The target was a putative dolichol-phosphate mannosyltransferase from Pseudomonas, possibly only one domain of it, and the binder was a nanobody (VHH). The site lay on a largely helical surface and its adjoining loops.

Target sequence: MTTPTFLSVVIPAKNEADNLPSLIKEICTALDGERYEILVVDDGSTDDTLKVLTHLKDSGLTVLRILRHEQSLGQSTSVYHAALAANGTWLANPGR

Starting nanobody: QVQLVESGGGLVQPGGSLRLSCAASRSLGGLWESGWYRQAPGKERESVASHDYDGRTTYADSVKGRFTISRDNAKNTVYLQMNSLKPEDTAVYYCTTEYFSSPGPSWGQGTQVTVSS

In silico complex, binder last:
């Protein structure tokens, strides 16, 4: 096999502004050389979570995709919505 | 990956100033960390100044108040302003960048700074 599986890393997030950059960095390092995307579901955060995610995406982190819930729908629903949007084989976690 | 080219080094008298430039071959967007290290002959490489992903700057105690890291995103360039230079600042200075998307840092070739009377 010469083409690796495309991976979709799903991260449900609520009020994770301080934790998300390091988590995303860890994922990128772990998946170096793989084909992947990172889907973060901002589940009704009231802190700077969306601002941090938007800044990372706009700064050129092209693997990052952001899904937004304007109000919290919960972790299970966040994973479900991300799974529906995933372009590849999805993996739930890290940071549940 | 990214290529980094440092410039602006040279010979300067104690008390003088130099501005080092580090031109990156790609956008500075998506940086996890960028910074400057130095290595004097016979010594280990040490961090001088850094700029992390959230805009925080950190300086070695030996340069605090004298050196300033900055960057110009439009020119893809990181700078180190070095004022009040001392003979102890003599070293090869290296630019470094690490992107979120990379497994580790990239390094420039270095530029020599010599502070001598």
């Amino acid at each position: 096999m010469t083409t690796p599986t495309f991976l979709s890393v799903v991260i449900p997030a609520k009020n994770e502004a301080d934790n998300l950059p390091s988590l995303i960095k860890e994922i990128c390092t772990a998946l170096d050389g793989e084909r992947y995307e990172i889907l973060v579901v901002d589940d009704g955060s009231t802190d700077d979570t969306l601002k941090v995610l938007t800044h990372l995406k706009d700064s050129g982190l092209t693997v990052l995709r952001i899904l937004r819930h304007e109000q919290s729908l919960g972790q299970s629903t966040s994973v479900y919505h991300a799974a529906l949007a995933a372009n590849g084989t999805w993996l739930a976690n890290p940071g549940r | 990956q990214v290529q980094l080219v440092e410039s602006g080094g040279g010979l300067v008298q104690p008390g003088g100033s130099l501005r080092l430039s580090c031109a990156a071959s790609r956008s500075l967007g998506g940086l996890w960390e960028s910074g400057w290290y130095r290595q004097a002959p016979g010594k280990e490489r040490e961090s001088v100044a850094s700029h992390d992903y959230d805009g925080r700057t950190t300086y070695a105690d030996s340069v605090k108040g004298r050196f300033t890291i900055s960057r110009d995103n439009a020119k893809n360039t990181v700078y180190l302003q070095m004022n009040s230079l001392k003979p102890e600042d003599t070293a090869v200075y290296y630019c470094t960048t690490e992107y979120f998307s990379s497994p580790g840092p990239s390094w420039g070739q270095g530029t020599q700074v010599t502070v001598s009377s």

Residues are numbered sequentially along each chain, not by an antibody scheme. Every structure and every verdict on binding came from prediction, not measurement.

In the starting model, CDR1 met target P21, S22, K25 and S59, CDR2 met P21, and CDR3 reached P21, K25, D32, L56 and L61. Each mutant was built from the current lead, initially this nanobody, and compared with it. All substitutions were in the binder.

## S34→M and Y53→F

The first mutant combined S34→M in CDR1 with Y53→F in CDR2. S34 had no steady contact with the target, whereas Y53 rested against target P21. Computed binding went down sharply, and the model could not place the nanobody reliably. A bulky methionine may have disturbed the neighbouring loops, but this pair alone could not show which substitution was responsible.

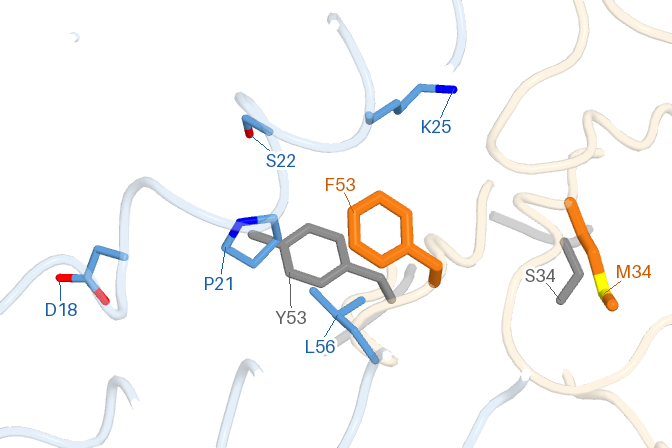
S34→M and Y53→F near target D18, P21, S22, K25 and L56, with old side chains gray, new ones orange and target residues blue. Dashes in these pictures mark polar contacts in a single prediction; some don't hold up in repeat predictions, and the text doesn't count them.

## Y53→Q

Y53→Q exchanged the ring lying against target P21 for a flexible amide. The mutant scored far below the current lead. No dependable binding mode emerged, perhaps because glutamine lacked the broad aromatic face that fits well against a proline ring.

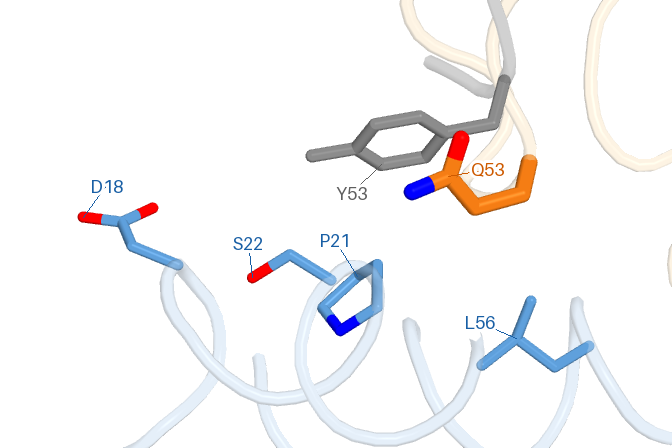
Y53→Q with target D18, P21, S22 and L56.

## Y53→F

On its own, Y53→F removed only the hydroxyl from the ring touching target P21. It was predicted to be harmless. Phenylalanine kept the contact, suggesting that the ring mattered and the hydroxyl was dispensable. The first mutant's loss therefore pointed to S34→M, alone or in combination. With no clear gain here, the current lead kept tyrosine.

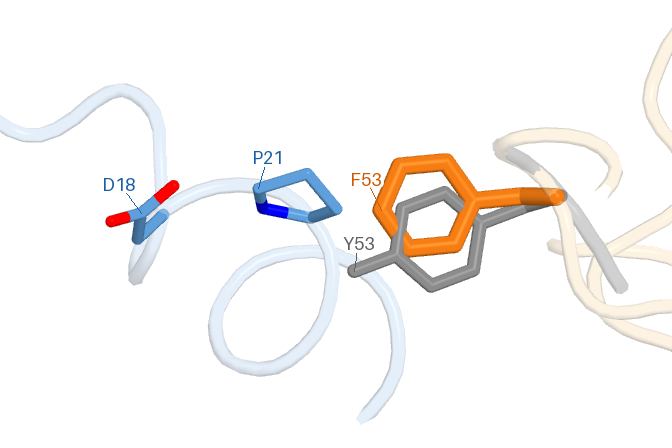
Y53→F beside target D18 and P21.

## Y53→D

Y53→D put a short, negatively charged side chain where tyrosine had covered target P21. By the model, this mutant was much less likely to bind, and its placement was uncertain. Aspartate is costly to strip of water and probably made a poor partner for the nonpolar proline.

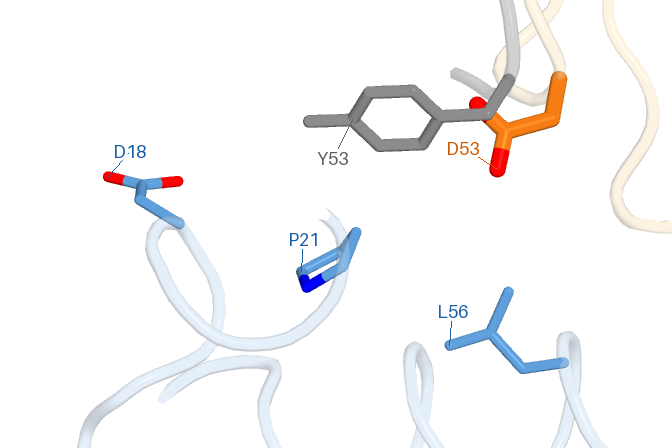
Y53→D laid onto the current lead's pose, with target D18, P21 and L56.

## E98→Y and F100→N

E98→Y and F100→N altered CDR3 together. E98 had lain along target K25 and formed a salt bridge with it, while F100 sat among target P21, K25, L56 and L61. The pair was predicted to be very harmful, leaving no credible complex. Losing either the charge pairing or the hydrophobic anchor could have been responsible.

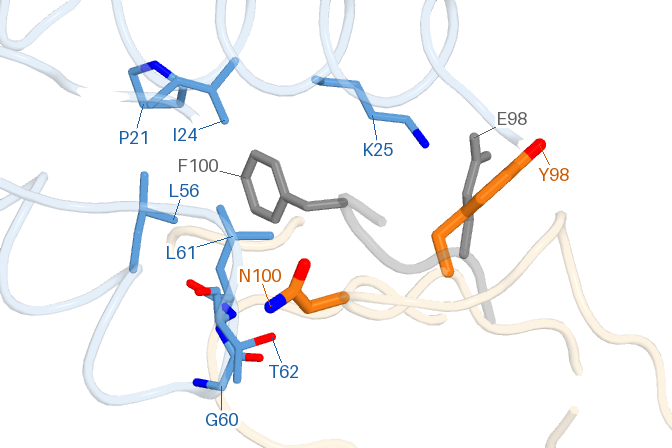
E98→Y and F100→N superposed on the current lead's pose, near target P21, I24, K25, L56 and L61.

## G30→K and S101→Y

G30→K in CDR1 came with S101→Y in CDR3. G30 had shared a backbone hydrogen bond with target S59, and S101 only grazed target C28 and D32. Computed binding fell steeply, and the nanobody found no settled position. Both replacements were much larger than the originals, so crowding was plausible at either site.

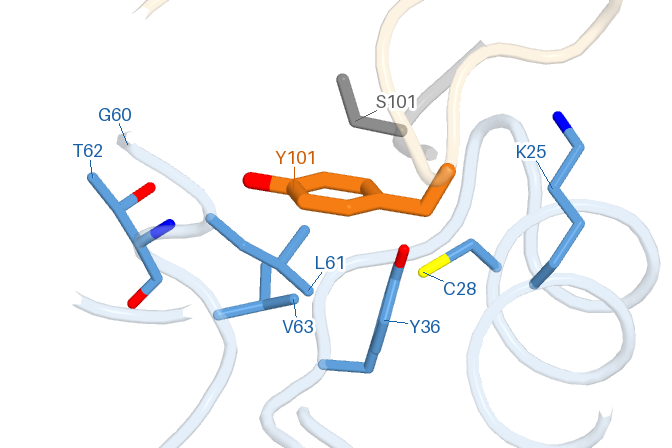
S101→Y laid onto the current lead's pose, near target K25, C28, Y36 and L61.

## P103→G

P103→G removed the CDR3 proline that leaned on target D32. This mutant scored far below the current lead and could not be positioned with confidence. Proline restricts the backbone whereas glycine frees it, so the loop may have lost its shape as well as a contact.

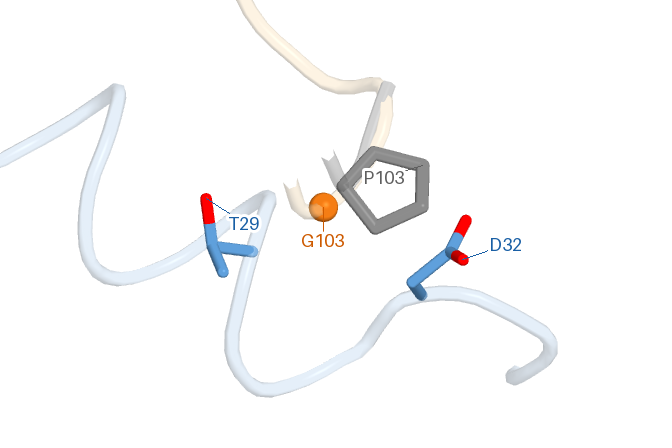
P103→G with target T29 and D32.

## G29→R and Y53→T

G29→R replaced a CDR1 glycine that brushed target S59, and Y53→T replaced the ring on target P21. The model made binding far less likely and offered no trustworthy arrangement. The loss resembled those of the other nonaromatic residues at position 53, although the arginine may also have contributed.

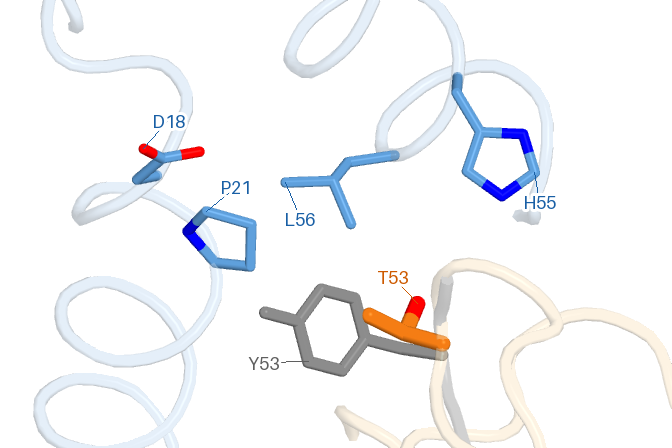
Y53→T among target D18, P21, H55 and L56.

## P103→H

P103→H placed an imidazole where proline had touched target D32. The substitution was predicted to be strongly harmful, with no well-defined complex. Since a small and a large replacement had both fared badly, proline's constraint on the backbone seemed more important than side-chain bulk.

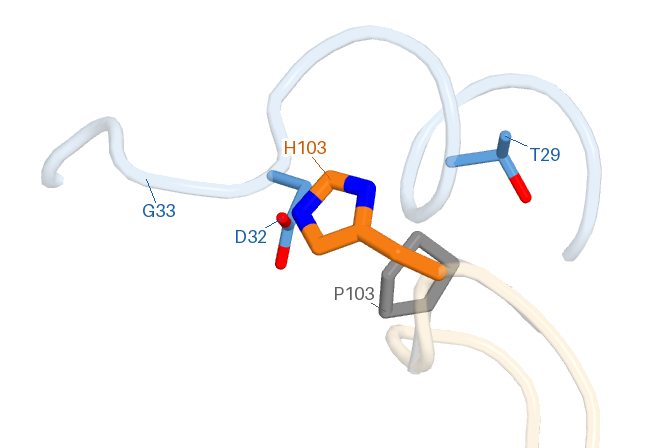
P103→H superposed on the current lead's pose, with target T29, D32 and G33.

## G30→S and E98→D

G30→S added a small side chain at the backbone link to target S59, while E98→D shortened the acid paired with target K25. Computed binding stayed about level, and neither substitution was kept. S30 only skimmed S59, and D98 retained the salt bridge without lying along the lysine. Preserving the charge may have been enough at position 98.

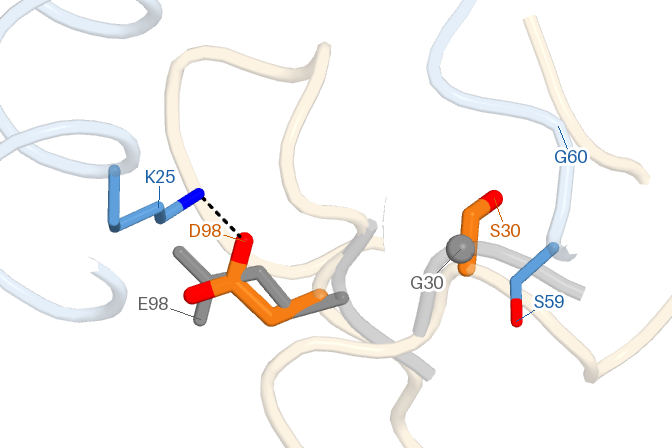
G30→S and E98→D with target K25, S59 and G60.

## W32→D

W32→D replaced the CDR1 tryptophan spread across target P21, S22 and K25. The mutant ranked far below the current lead, and no reliable docking remained. Although an acid might in principle pair with K25, it apparently could not make up for the wide indole surface.

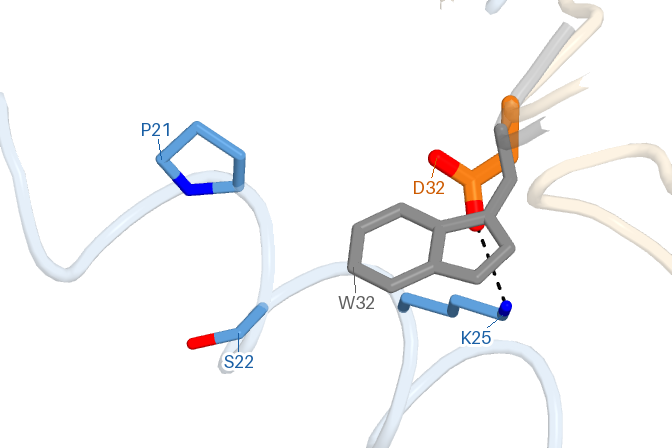
Binder W32→D facing target P21, S22 and K25.

## S101→P

S101→P changed the serine in glancing contact with target C28 and D32. Binding became much less likely by the model, which gave no firm placement. Proline removes a backbone hydrogen-bond donor and limits torsion angles, so it may have distorted CDR3 beside F100.

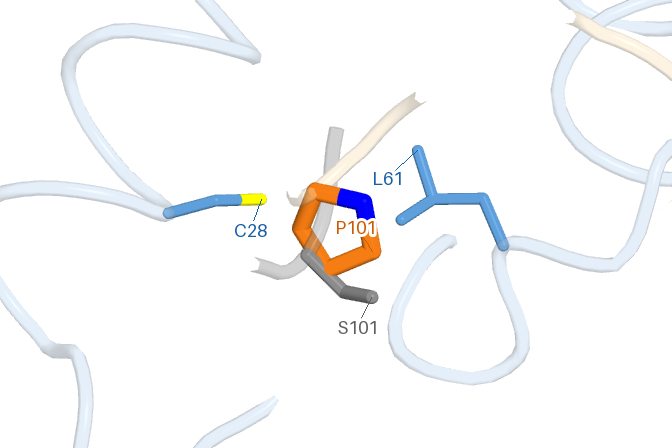
S101→P near target C28 and L61.

## G30→N and S101→N

G30→N and S101→N introduced asparagine at the backbone link to target S59 and at the light contact with target C28 and D32. The pair was predicted to be helpful, and this mutant became the current lead.

N30 preserved the backbone bond, while N101 settled against C28 and D32 and hydrogen-bonded to the latter. Binder F100 left target P21 and gained I24 and C28, and binder Y53 acquired a backbone hydrogen bond to target H55. Binder Y99 lost its backbone bond to target K25, and binder P103 its packing against target D32. The amide's longer reach at position 101 was a plausible cause of the gain, but neither substitution was tested alone.

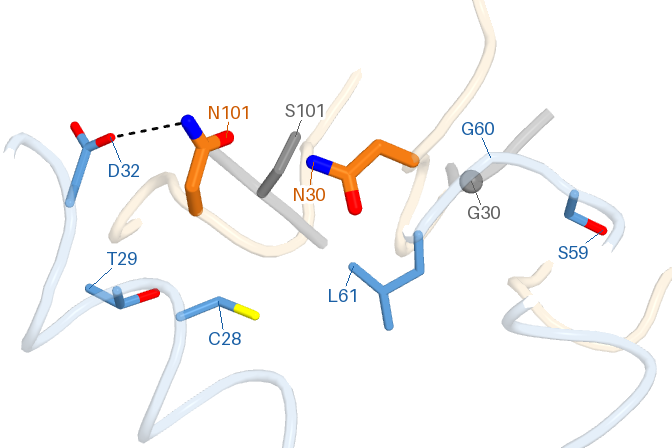
G30→N and S101→N with target C28, T29, D32, S59, G60 and L61.

## N30→K

N30→K put a long, positive side chain on the residue whose backbone bonded to target S59. Computed binding went down. That bond disappeared, and K30 made only faint contact with target G60 and T62. Glycine and asparagine both tolerate unusual backbone angles, so lysine may have suited this turn less well.

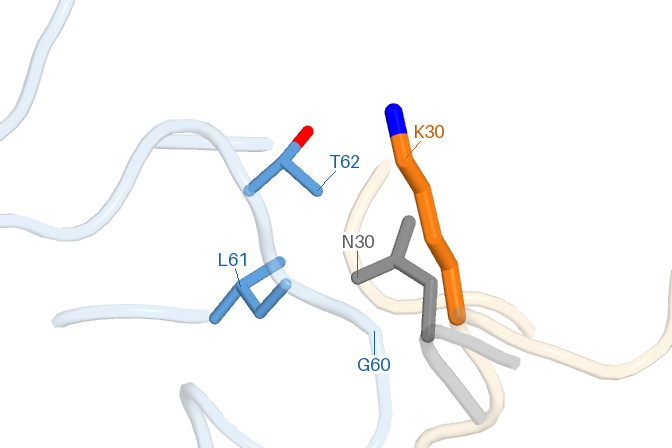
N30→K beside target G60, L61 and T62.

## E98→L and S102→M

E98→L and S102→M made CDR3 more hydrophobic. E98 had supplied the salt bridge to target K25, and S102 had made backbone hydrogen bonds to target K25 and T29. The mutant scored far below the current lead, with its orientation unresolved. Leucine could not pair with the lysine's charge, and methionine may have obstructed the backbone's close approach, but their effects were not separated.

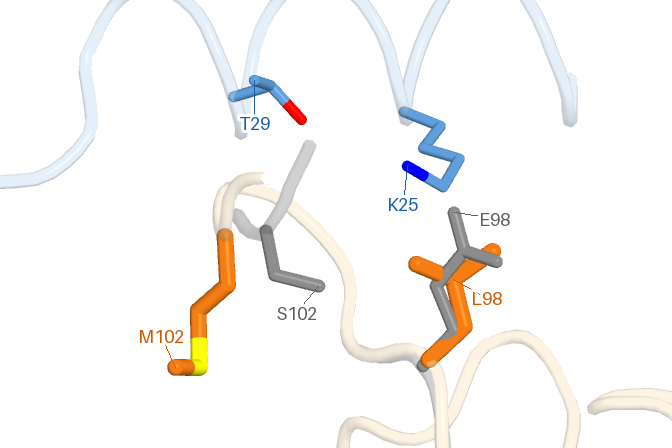
E98→L and S102→M laid onto the current lead's pose, with target K25 and T29.

## F100→L

F100→L reduced the hydrophobic side chain nestled among target I24, K25, C28, L56 and L61. It was predicted to be harmful. Leucine kept K25, C28, L61 and a backbone hydrogen bond to target T29, but no longer reached I24 or L56. New hydrogen bonds, from binder N30 to the target L61 backbone and from binder Y99 to target K25, apparently did not offset the poorer filling of this patch.

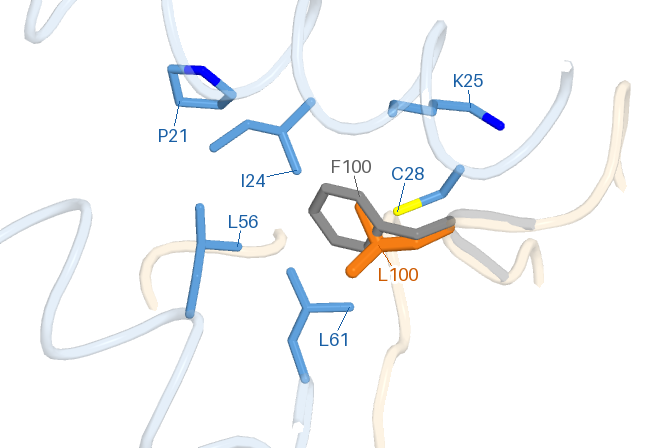
F100→L among target P21, I24, K25, C28, L56 and L61.

## N101→Y and S102→A

N101→Y replaced the amide engaging target C28 and D32, and S102→A trimmed the serine with backbone bonds to target K25 and T29. Computed binding dropped a long way, and no convincing complex formed. Tyrosine at 101 had now appeared in two poor mutants, suggesting limited room, though it was accompanied by another substitution each time.

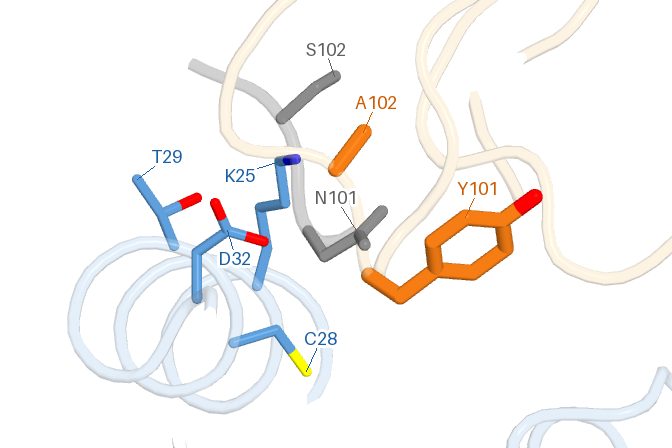
N101→Y and S102→A with target K25, C28, T29 and D32.

## E98→Y

E98→Y, this time alone, exchanged the acid paired with target K25 for a neutral ring. The model judged the mutant less likely to bind. Y98 still lay against K25 and hydrogen-bonded to target T29, but the salt bridge was gone and the nanobody shifted. Binder W32 moved from target P21 and S22 to I24 and L56, while binder N30 traded its backbone-to-backbone bond for another hydrogen bond to the target S59 backbone. The charge pair had probably helped to hold the interface in register.

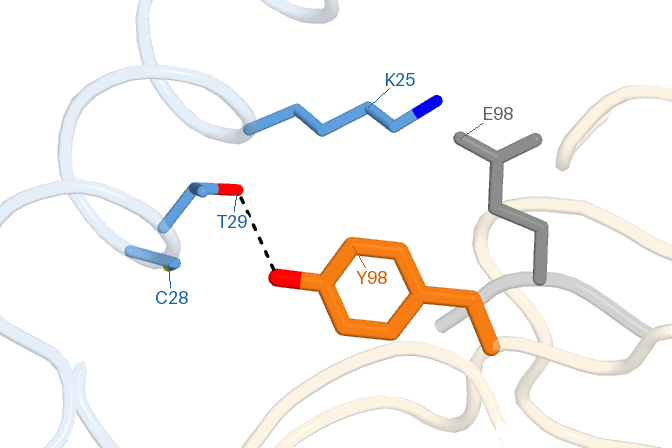
E98→Y near target K25, C28 and T29.

## D54→L

D54→L replaced a CDR2 aspartate that scarcely reached target H55. The mutant scored above the current lead and took its place. L54 pressed against H55, probably because a nonpolar side chain could cover the histidine ring without the cost of burying a charge.

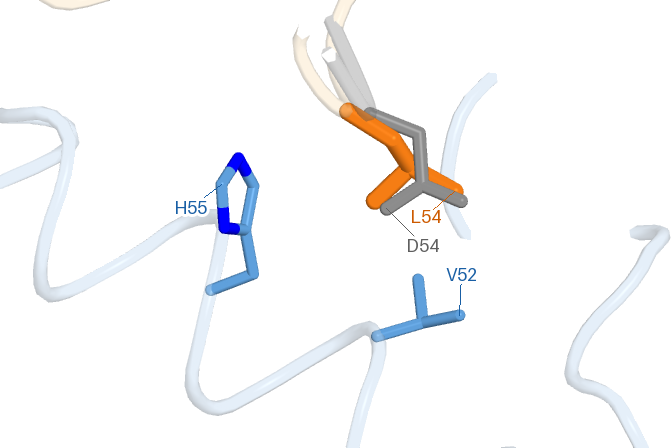
D54→L with target V52 and H55.

## The final design

The best design carried G30→N, D54→L and S101→N. It scored far above the starting nanobody, although its predicted interface was only moderately confident.

Final sequence: QVQLVESGGGLVQPGGSLRLSCAASRSLGNLWESGWYRQAPGKERESVASHDYLGRTTYADSVKGRFTISRDNAKNTVYLQMNSLKPEDTAVYYCTTEYFNSPGPSWGQGTQVTVSS

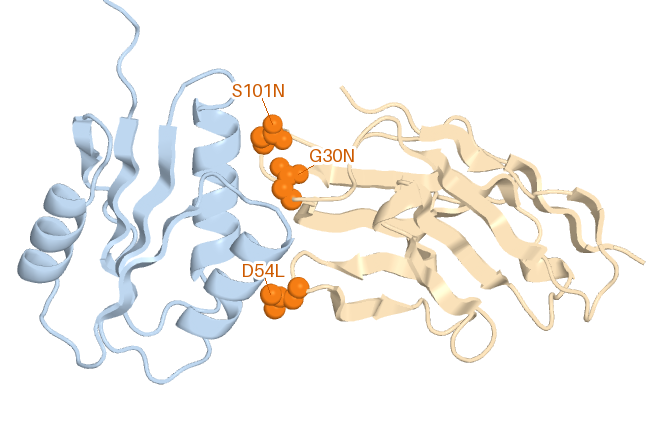
The final complex, with the target pale blue, the binder pale orange and side chains that differ from the start as orange spheres.

The predictions favored an aromatic core on the binder: tryptophan at 32 over target P21, S22 and K25, tyrosine or phenylalanine at 53 against target P21, and phenylalanine at 100 among target I24, C28, L56 and L61. Around it they favored an acid at 98 to pair with target K25, leucine at 54 against target H55, and proline at 103, which ended up against target T29. Asparagines at 30 and 101, facing target S59 and D32 respectively, were favored as a pair, while the retained S102 made backbone bonds to target K25 and T29.

The predictions argued against replacing the core rings with smaller or polar side chains, removing the charge at 98, substituting P103, or placing lysine at 30 or proline at 101. Bulky residues at 29, 34, 101 and 102 also looked unfavorable, though that evidence came only from paired substitutions.